# A minibinder for BLOC-1 subunit 5

The target is biogenesis of lysosome-related organelles complex 1 (BLOC-1) subunit 5, from Saprolegniaceae.

Target sequence: MSAPSGSNTNVTLGRKLIEELQQMGAQVPIEFIKVQDMLEACERNAMQVAANIADARREKSQQRLKGNEALLKEQSDMFDKISQTYKKLAQDDEWIKK

Starting binder sequence: MSKFNNDDDDDDLDEETKEAAKTNKEIIKEFIKAAKKVVKELGEKGKEILIILIKFFQQFLKNL

Structure prediction before any mutation:
């Protein structure tokens, strides 16, 4: 099934990058494909949680709203930590150059 | 029609939320395993691409 028109997300930019590399004849390591697959799984889970938040607001359920909002925050915090780990290593290299 | 027993919920998070959190943690563990292999095989190029892919996901969360 092709995606509906206008359903591009920032996550699909990673898939398009992989496809462009393959069209150029580059061999994309399978671990990159798995990384993208996992990010797309995270995207699907986050979209489900966002739908639950919309339902919780419609129902005026503070318990359901609080739980689903906490889950998105936890996911965001985890990826912030992962991103800072890789960014910090790059900064250390820049410092050494100086 | 709605339930009135909301006062007993402060210790019990939604069971759906607990299950979703467990699923998210499992997916993130698999992501970290794959990311470590990418860095081990590609070094600096792998780190740069991982940062870009993670940034795409972070932007998705902000727009959500």
């Amino acid at each position: 099934m092709s995606a509906p028109s206008g359903s591009n997300t920032n996550v699909t930019l990673g898939r398009k990058l992989i496809e462009e590399l393959q069209q150029m004849g580059a061999q994309v390591p399978i671990e990159f494909i798995k990384v993208q697959d996992m990010l797309e799984a995270c995207e699907r889970n986050a979209m489900q949680v966002a739908a639950n938040i919309a339902d919780a607001r419609r129902e005026k359920s503070q318990q359901r709203l609080k739980g689903n909002e906490a889950l998105l925050k936890e996911q965001s915090d985890m990826f912030d930590k992962i991103s800072q780990t890789y960014k910090k290593l790059a900064q250390d290299d820049e410092w050494i150059k100086k | 029609m709605s339930k009135f027993n909301n006062d007993d919920d402060d210790d019990d998070l939604d069971e759906e939320t607990k299950e979703a959190a467990k699923t998210n943690k499992e997916i993130i563990k698999e992501f970290i395993k794959a990311a470590k292999k990418v860095v081990k095989e590609l070094g600096e190029k792998g780190k740069e691409i991982l940062i870009i892919l993670i940034k795409f996901f972070q932007q998705f969360l902000k727009n959500l």

Every structure and outcome here comes from computer prediction, with nothing measured in a laboratory.

## The inner faces of the binder's helices

Trial 1 makes the edits Asp9→Ala + Leu53→Tyr + Phe57→Ile in the starting binder, and computed binding goes down sharply. Asp9 originally touches target Gln63, Leu53 lies against target Gly14, and Phe57 fills a site lined by target Val11, Leu39, Cys42, Glu43, Gln75 and Phe79. Isoleucine may fill that site poorly, but the variant has no reliable placement on the target, and the three effects cannot be separated here.

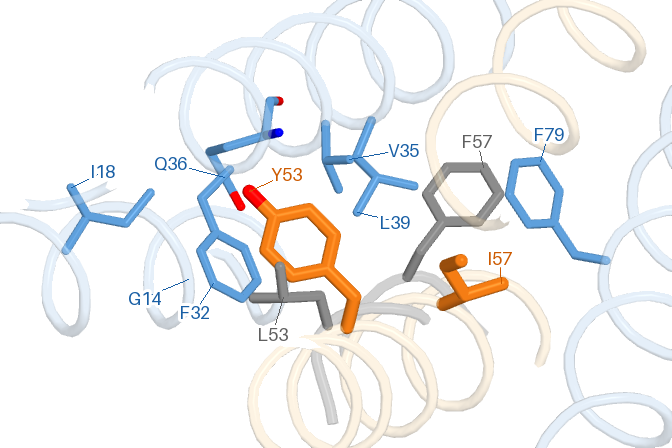
Phe57→Ile and Leu53→Tyr, laid onto the earlier pose near target Gly14, Leu39 and Phe79, with old side chains gray, new ones orange and target residues blue. Dashes in these pictures mark polar contacts in a single prediction; the description keeps to bonds found in a majority of the models.

Trial 2 tests Leu53→Tyr alone and also gives a large predicted loss. This edit is therefore enough to unsettle the complex. Glycine has no side chain, so Leu53, on the binder's second helix, approaches the target's backbone at Gly14. A bulky phenol ring probably cannot fit there.

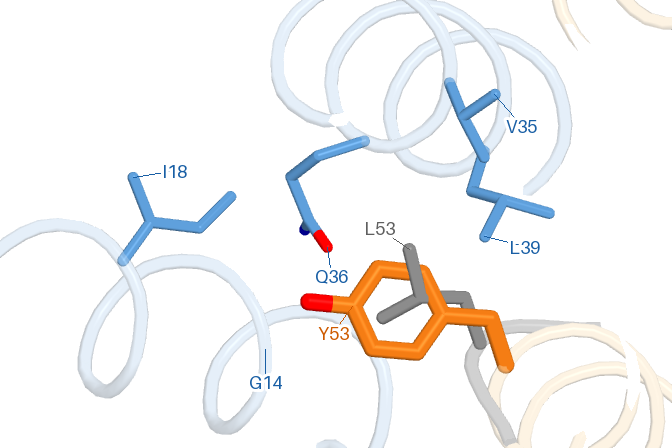
Leu53→Tyr beside target Gly14, Ile18, Val35 and Leu39.

In trial 3, Glu16→Asp + Ala21→Ile + Ile54→Val is expected to hurt badly. Glu16 only grazes target Arg64, as Ala21 does target Leu71 and Glu74, while Ile54 rests against target Ser83. Isoleucine could crowd position 21, or valine could leave a gap at 54. With no dependable model of the complex, both remain guesses.

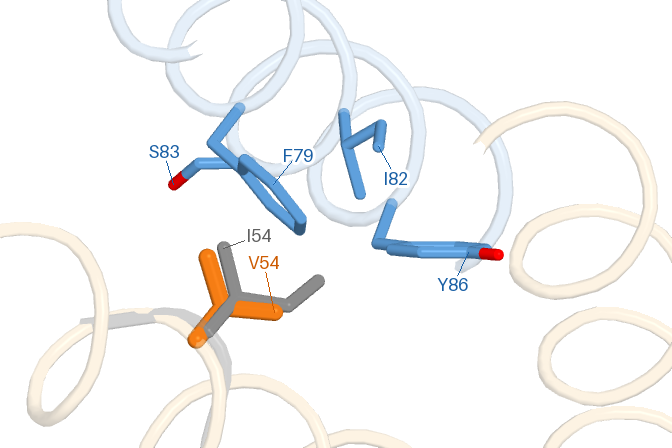
Ile54→Val near target Phe79, Ile82, Ser83 and Tyr86.

Trial 4 combines Ala20→Met + Leu50→Phe + Gln59→Gly, and predicted affinity falls steeply. Ala20 brushes target Leu71, Leu50 sits against target Val35 and Tyr86, and Gln59 meets target Asn10. Two side chains grow at the interface while a flexible glycine enters a helix. Any of these could explain why no convincing complex forms.

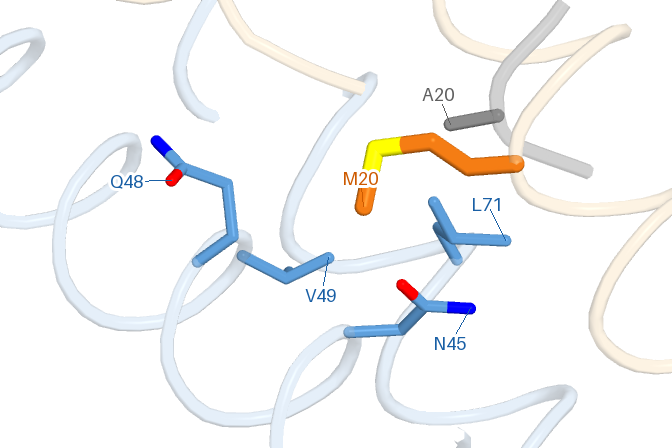
Ala20→Met near target Asn45, Gln48, Val49 and Leu71.

With Asn24→Tyr + Ile54→Val + Phe60→Tyr in trial 5, the design is much less likely to bind, by the model, and its position becomes uncertain. Asn24 had formed a hydrogen bond with target Asn45, and Phe60 had lain against target Val11, Glu43, Ala46 and Met47. Both tyrosines need extra room and a partner for their hydroxyls. Ile54→Val appears for a second time, but its own effect is still unknown.

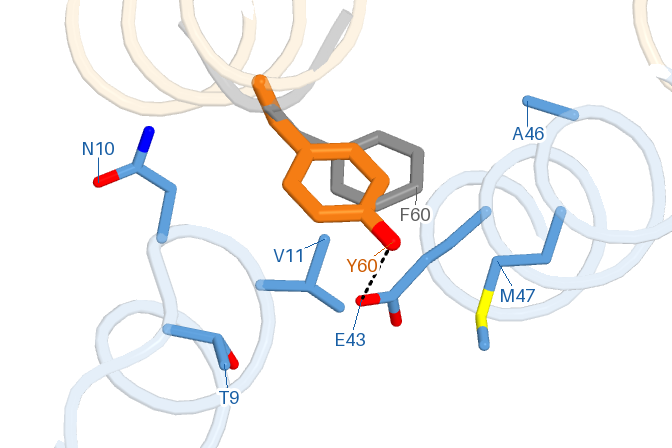
Phe60→Tyr among target Val11, Glu43, Ala46 and Met47.

Trial 6, Ala35→Gly + Glu44→Asp + Gln58→Ala, brings a large predicted loss and no trustworthy binding geometry. Alanine at 58 cannot make the hydrogen bond that Gln58 offers target Asp80. Glycine may loosen the first helix where Ala35 lightly touches target Val35 and Tyr86. Aspartate at 44, meanwhile, keeps the negative charge that lies unfavorably close to target Asp93.

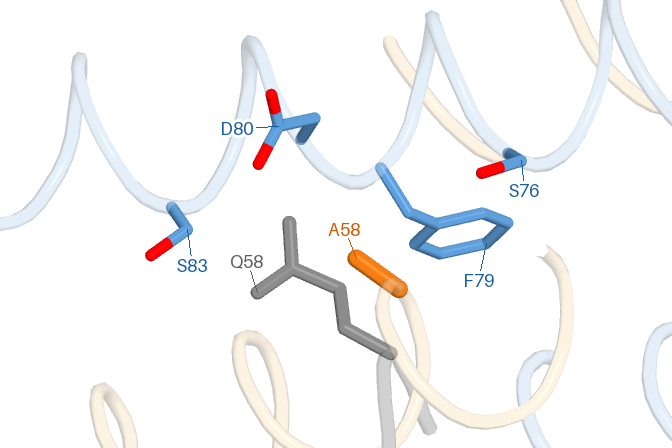
Gln58→Ala near target Ser76, Phe79, Asp80 and Ser83.

Trial 7 makes the single edit Asn24→Leu, and computed binding goes down heavily. Leucine is similar in size to asparagine but cannot form its hydrogen bond with target Asn45, and the binder no longer settles in a clear position. This first-helix site seems to need a compact polar group, which would also fit the tyrosine result in trial 5. The starting binder remains the best design so far.

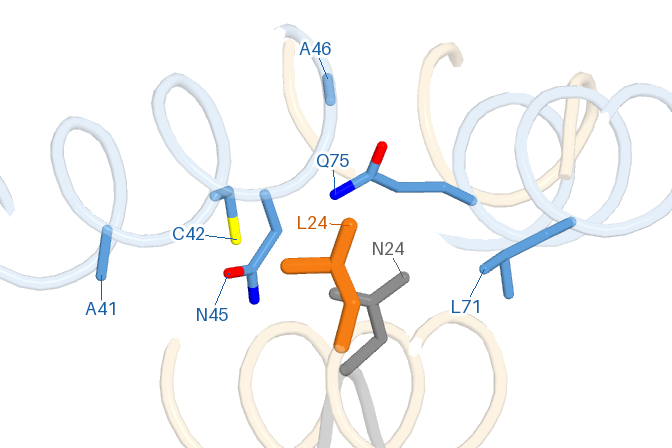
Asn24→Leu, laid onto the earlier pose near target Ala41, Cys42, Asn45 and Gln75.

## Around target Phe32 and Tyr86

Trial 8 introduces Asp7→Glu + Val38→Ile + Leu42→Tyr, and predicted affinity rises. Position 7 has no lasting contact with the target before or after. Ile38 keeps valine's contacts with target Glu31 and Phe32 and also reaches target Val35, while Tyr42 takes over from leucine against target Pro29 and Phe32. Binder Asp9 loses touch with target Gln63.

Fuller coverage of the nonpolar patch around target Phe32 is a plausible cause, since aromatic rings fit well against proline and phenylalanine. No edit can be credited individually. All three are carried forward in the best design so far.

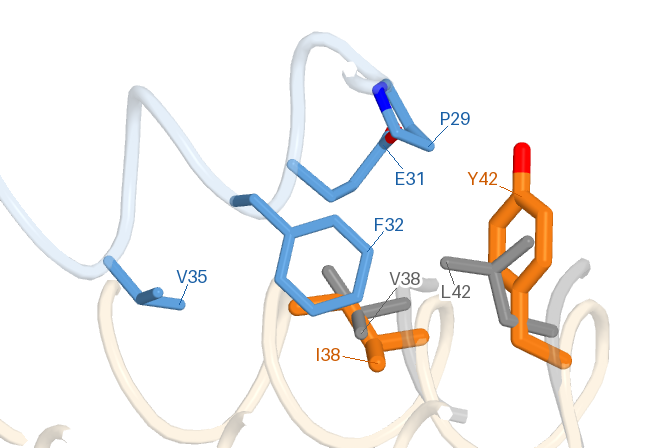
Val38→Ile and Leu42→Tyr beside target Pro29, Glu31, Phe32 and Val35.

In trial 9, Glu16→Asp + Ala20→Thr + Ile54→Lys is expected to hurt considerably, and the complex cannot be modelled with confidence. In the best design so far, Glu16 forms a hydrogen bond with target Asn52 and a salt bridge with target Arg64, which the shorter aspartate may not reach. Threonine is less suited to a helix than Ala20, near target Leu71. Lysine puts a charge where Ile54 meets target Phe79 and Ser83, and burying it could be costly.

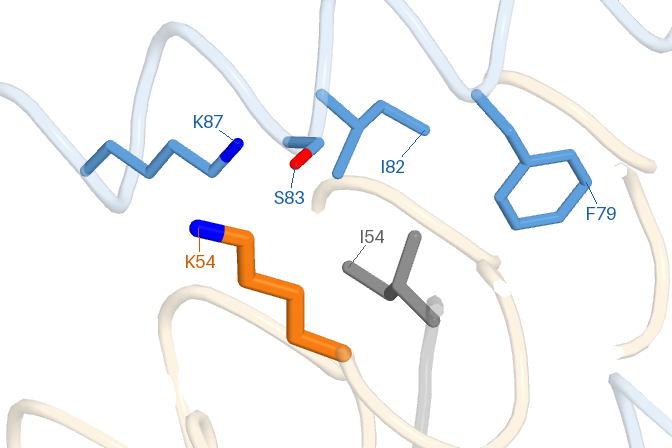
Ile54→Lys, laid onto the earlier pose near target Phe79, Ile82, Ser83 and Lys87.

Trial 10 tries Glu41→Met + Leu50→Tyr + Phe60→Tyr, for a large predicted loss with no reliable pose. Methionine removes a negative charge close to target Glu31, but any benefit is hidden. As in trial 4, a ring replaces Leu50 against target Val35 and Tyr86. As in trial 5, Phe60 gains a hydroxyl in its site by target Ala46 and Met47. Either could be responsible.

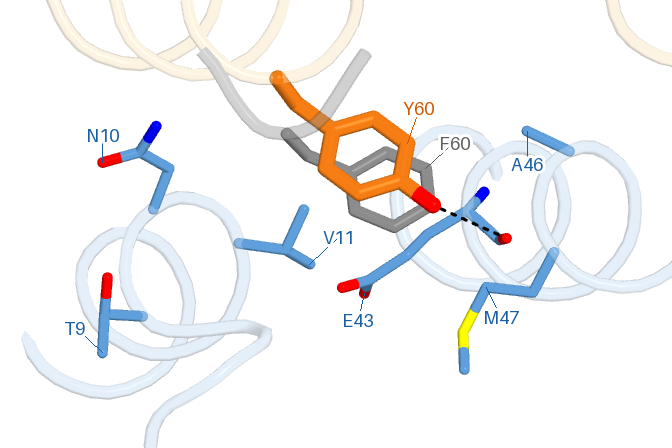
Phe60→Tyr near target Thr9, Val11, Glu43, Ala46 and Met47.

Ala35→Leu alone, in trial 11, makes the design far less likely to bind, by the model. Ala35 now sits directly against target Tyr86, and the leucine variant finds no well-defined placement. A methyl group probably fills the available space, so a larger side chain would push the helices apart even though it is hydrophobic.

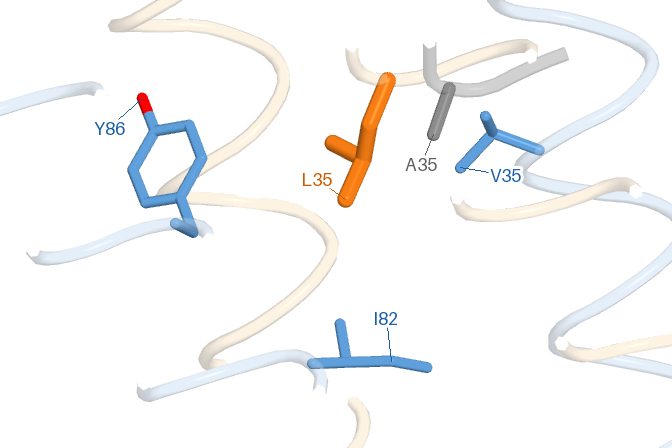
Ala35→Leu near target Val35, Ile82 and Tyr86.

## The target's N-terminal loop and the interface rim

Trial 12 makes the edit Phe56→Leu, and computed binding stays about level. Phe56, on the second helix, touches target Asn10, Leu13 and Gly14. Leucine keeps Asn10 and Leu13, while both it and binder Leu53 lose contact with target Gly14. The aromatic ring appears to contribute little, and the edit is not kept.

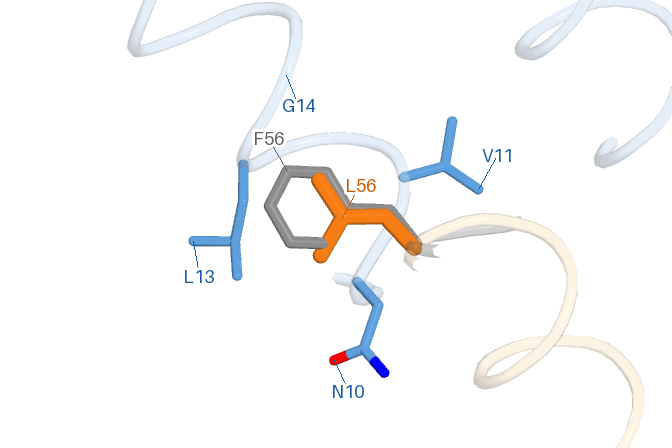
Phe56→Leu beside target Asn10, Val11, Leu13 and Gly14.

Trial 13 changes the same position with Phe56→Glu, a predicted gain. Glutamate lies against target Val11 and Leu13 and forms hydrogen bonds with the backbone of target Thr12 and Leu13, as well as the Thr12 side chain. Here the target's loop turns into a helix. The start of a helix exposes backbone NH groups and carries a partial positive charge, so a carboxylate is likely to suit it.

Other contacts shift as well. Binder Leu53 moves from target Gly14 to Leu13, binder Ala34 meets target Lys34, and binder Ile54 reaches target Tyr86. Binder Gln59 and Phe60 lose target Asn10 and Val11, respectively. Glu56 joins the best design so far.

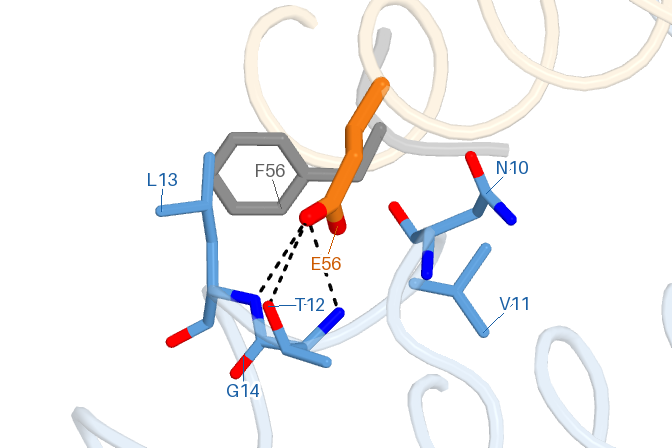
Phe56→Glu beside target Val11, Thr12, Leu13 and Gly14.

In trial 14, Lys37→Arg leaves predicted affinity essentially unchanged. Both side chains are long and positive, and both lie against target Glu31. Arginine finds no additional partner, so Lys37 stays.

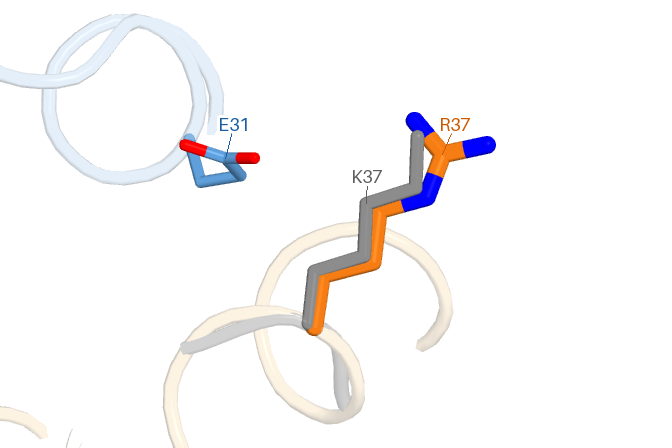
Lys37→Arg beside target Glu31.

Trial 15, Glu56→Ile, is expected to hurt greatly. Isoleucine still touches target Val11 and Leu13 and adds Asn10, but its side chain cannot form hydrogen bonds. Binder Phe60 regains target Val11, while binder Ala34, Ile51 and Leu53 lose target Lys34, Lys87 and Leu13, respectively. Nonpolar contact seems a poor substitute for glutamate's bonds, consistent with the phenylalanine and leucine results.

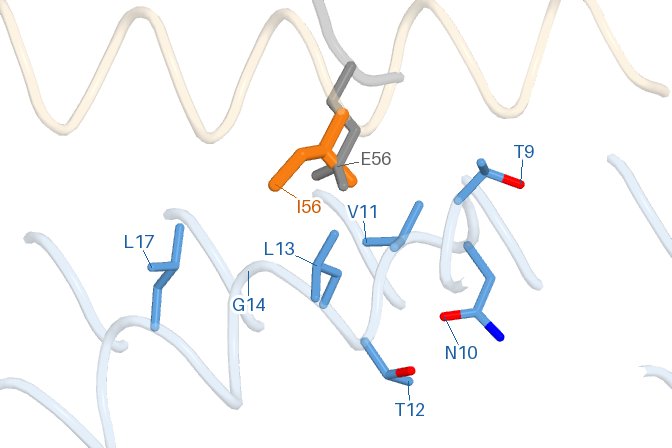
Glu56→Ile near target Asn10, Val11, Thr12 and Leu13.

## The core and its flanks

With Phe31→Asn + Leu50→Ile + Leu61→Gly in trial 16, computed binding goes down drastically and no credible complex remains. Phe31 had occupied a hydrophobic site formed by target Val35, Met38, Leu39, Phe79 and Ile82, which a small polar asparagine would fill badly. That is a likely cause, but not an isolated one. Isoleucine also reshapes position 50 against target Val35 and Tyr86, and glycine removes the side chain touching target Ser76.

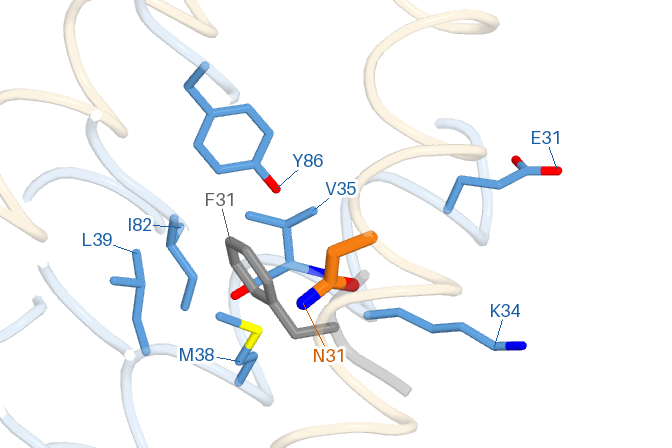
Phe31→Asn among target Val35, Met38, Leu39 and Ile82.

Trial 17 makes the edit Ala34→Ile and gives a large predicted loss. Isoleucine keeps alanine's contacts with target Glu31 and Lys34 and adds target Val35. However, binder Ile27, Leu53 and Ile54 lose target Ala41, Leu13 and Tyr86, respectively. The branched side chain may act as a wedge, gaining contact locally while displacing both binder helices.

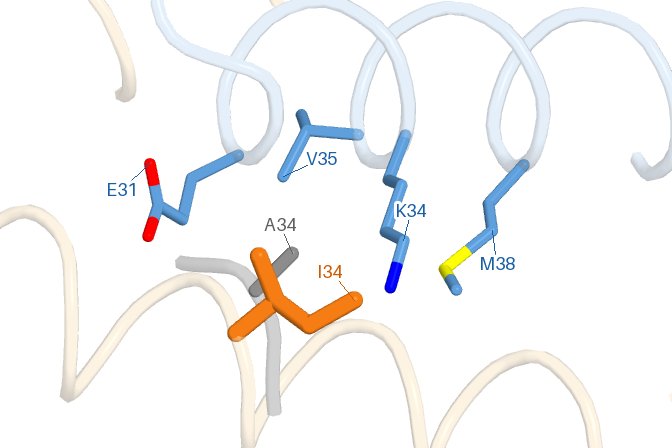
Ala34→Ile near target Glu31, Lys34, Val35 and Met38.

After Lys47→Met in trial 18, the design is about as likely to bind as before, by the model. Lys47, early in the second helix, touches target Leu89, and methionine extends this to target Tyr86 and Ala90. Binder Leu53 loses target Leu13, and binder Glu56 loses its bond to the target Thr12 side chain while keeping those to the backbone. These changes may offset each other, and Lys47 is retained.

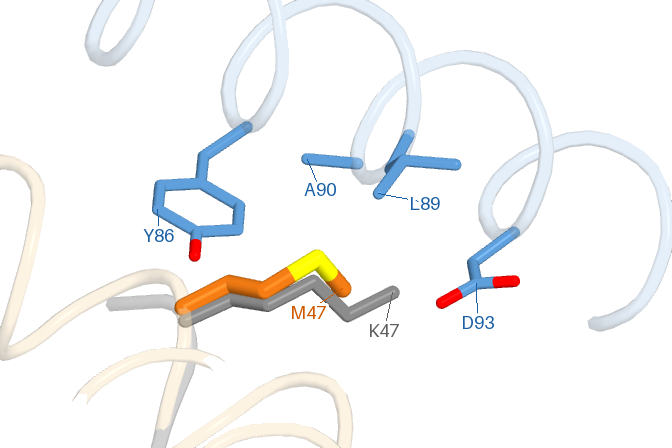
Lys47→Met near target Tyr86, Leu89, Ala90 and Asp93.

Trial 19 returns to the target's loop with Glu56→Gln, and predicted affinity falls sharply. Glutamine has nearly the same shape as glutamate, yet it touches only target Asn10 and makes none of the former hydrogen bonds. Binder Lys25 loses its salt bridge with target Glu74, binder Ala34 leaves target Lys34, and binder Lys47 shifts from target Leu89 to Tyr86. Polarity alone seems insufficient at position 56, and the advantage probably comes from the charged carboxylate.

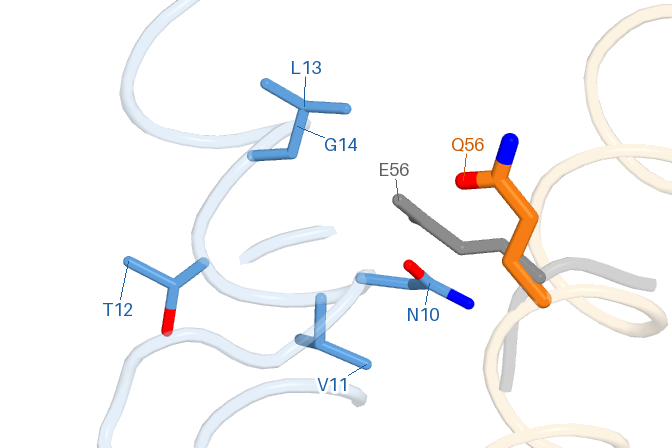
Glu56→Gln near target Asn10, Val11, Thr12 and Leu13.

## What this target wants from a binder

The best design overall carries Asp7→Glu + Val38→Ile + Leu42→Tyr + Phe56→Glu. It is predicted to bind far better than the starting binder, with a confidently modelled interface.

Final binder sequence: MSKFNNEDDDDDLDEETKEAAKTNKEIIKEFIKAAKKIVKEYGEKGKEILIILIKEFQQFLKNL

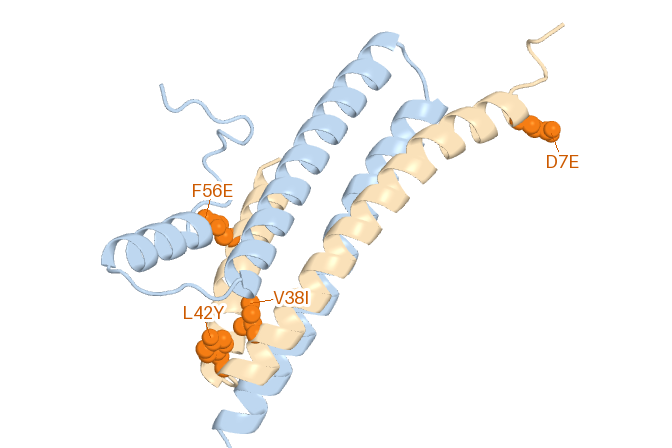
The whole final complex, with the target pale blue, the binder pale orange and the side chains that differ from the start as orange spheres.

The predictions favor a hydrophobic core built around binder Phe31 and Phe57, which both meet target Leu39 and Phe79, supported by binder Leu50, Ile54 and Phe60. The case for these residues rests on their contacts and on combined edits. Binder Ile38 and Tyr42, also tested only as part of a group, cover the patch around target Phe32.

They also favor precisely placed polar groups. The clearest are binder Glu56, against the backbone of target Thr12 and Leu13, and binder Asn24, paired with target Asn45. Binder Gln58 with target Asp80 and binder Lys25 with target Glu74 add modelled links that were not tested alone.

Where the chains approach closely, the predictions favor keeping alanine at binder positions 34 and 35 and leucine at 53. They argue against extra bulk at those sites, against a hydrophobic replacement for Asn24, and against removing the charge of Glu56. Binder positions 37 and 47 tolerate arginine and methionine, respectively, without a predicted gain.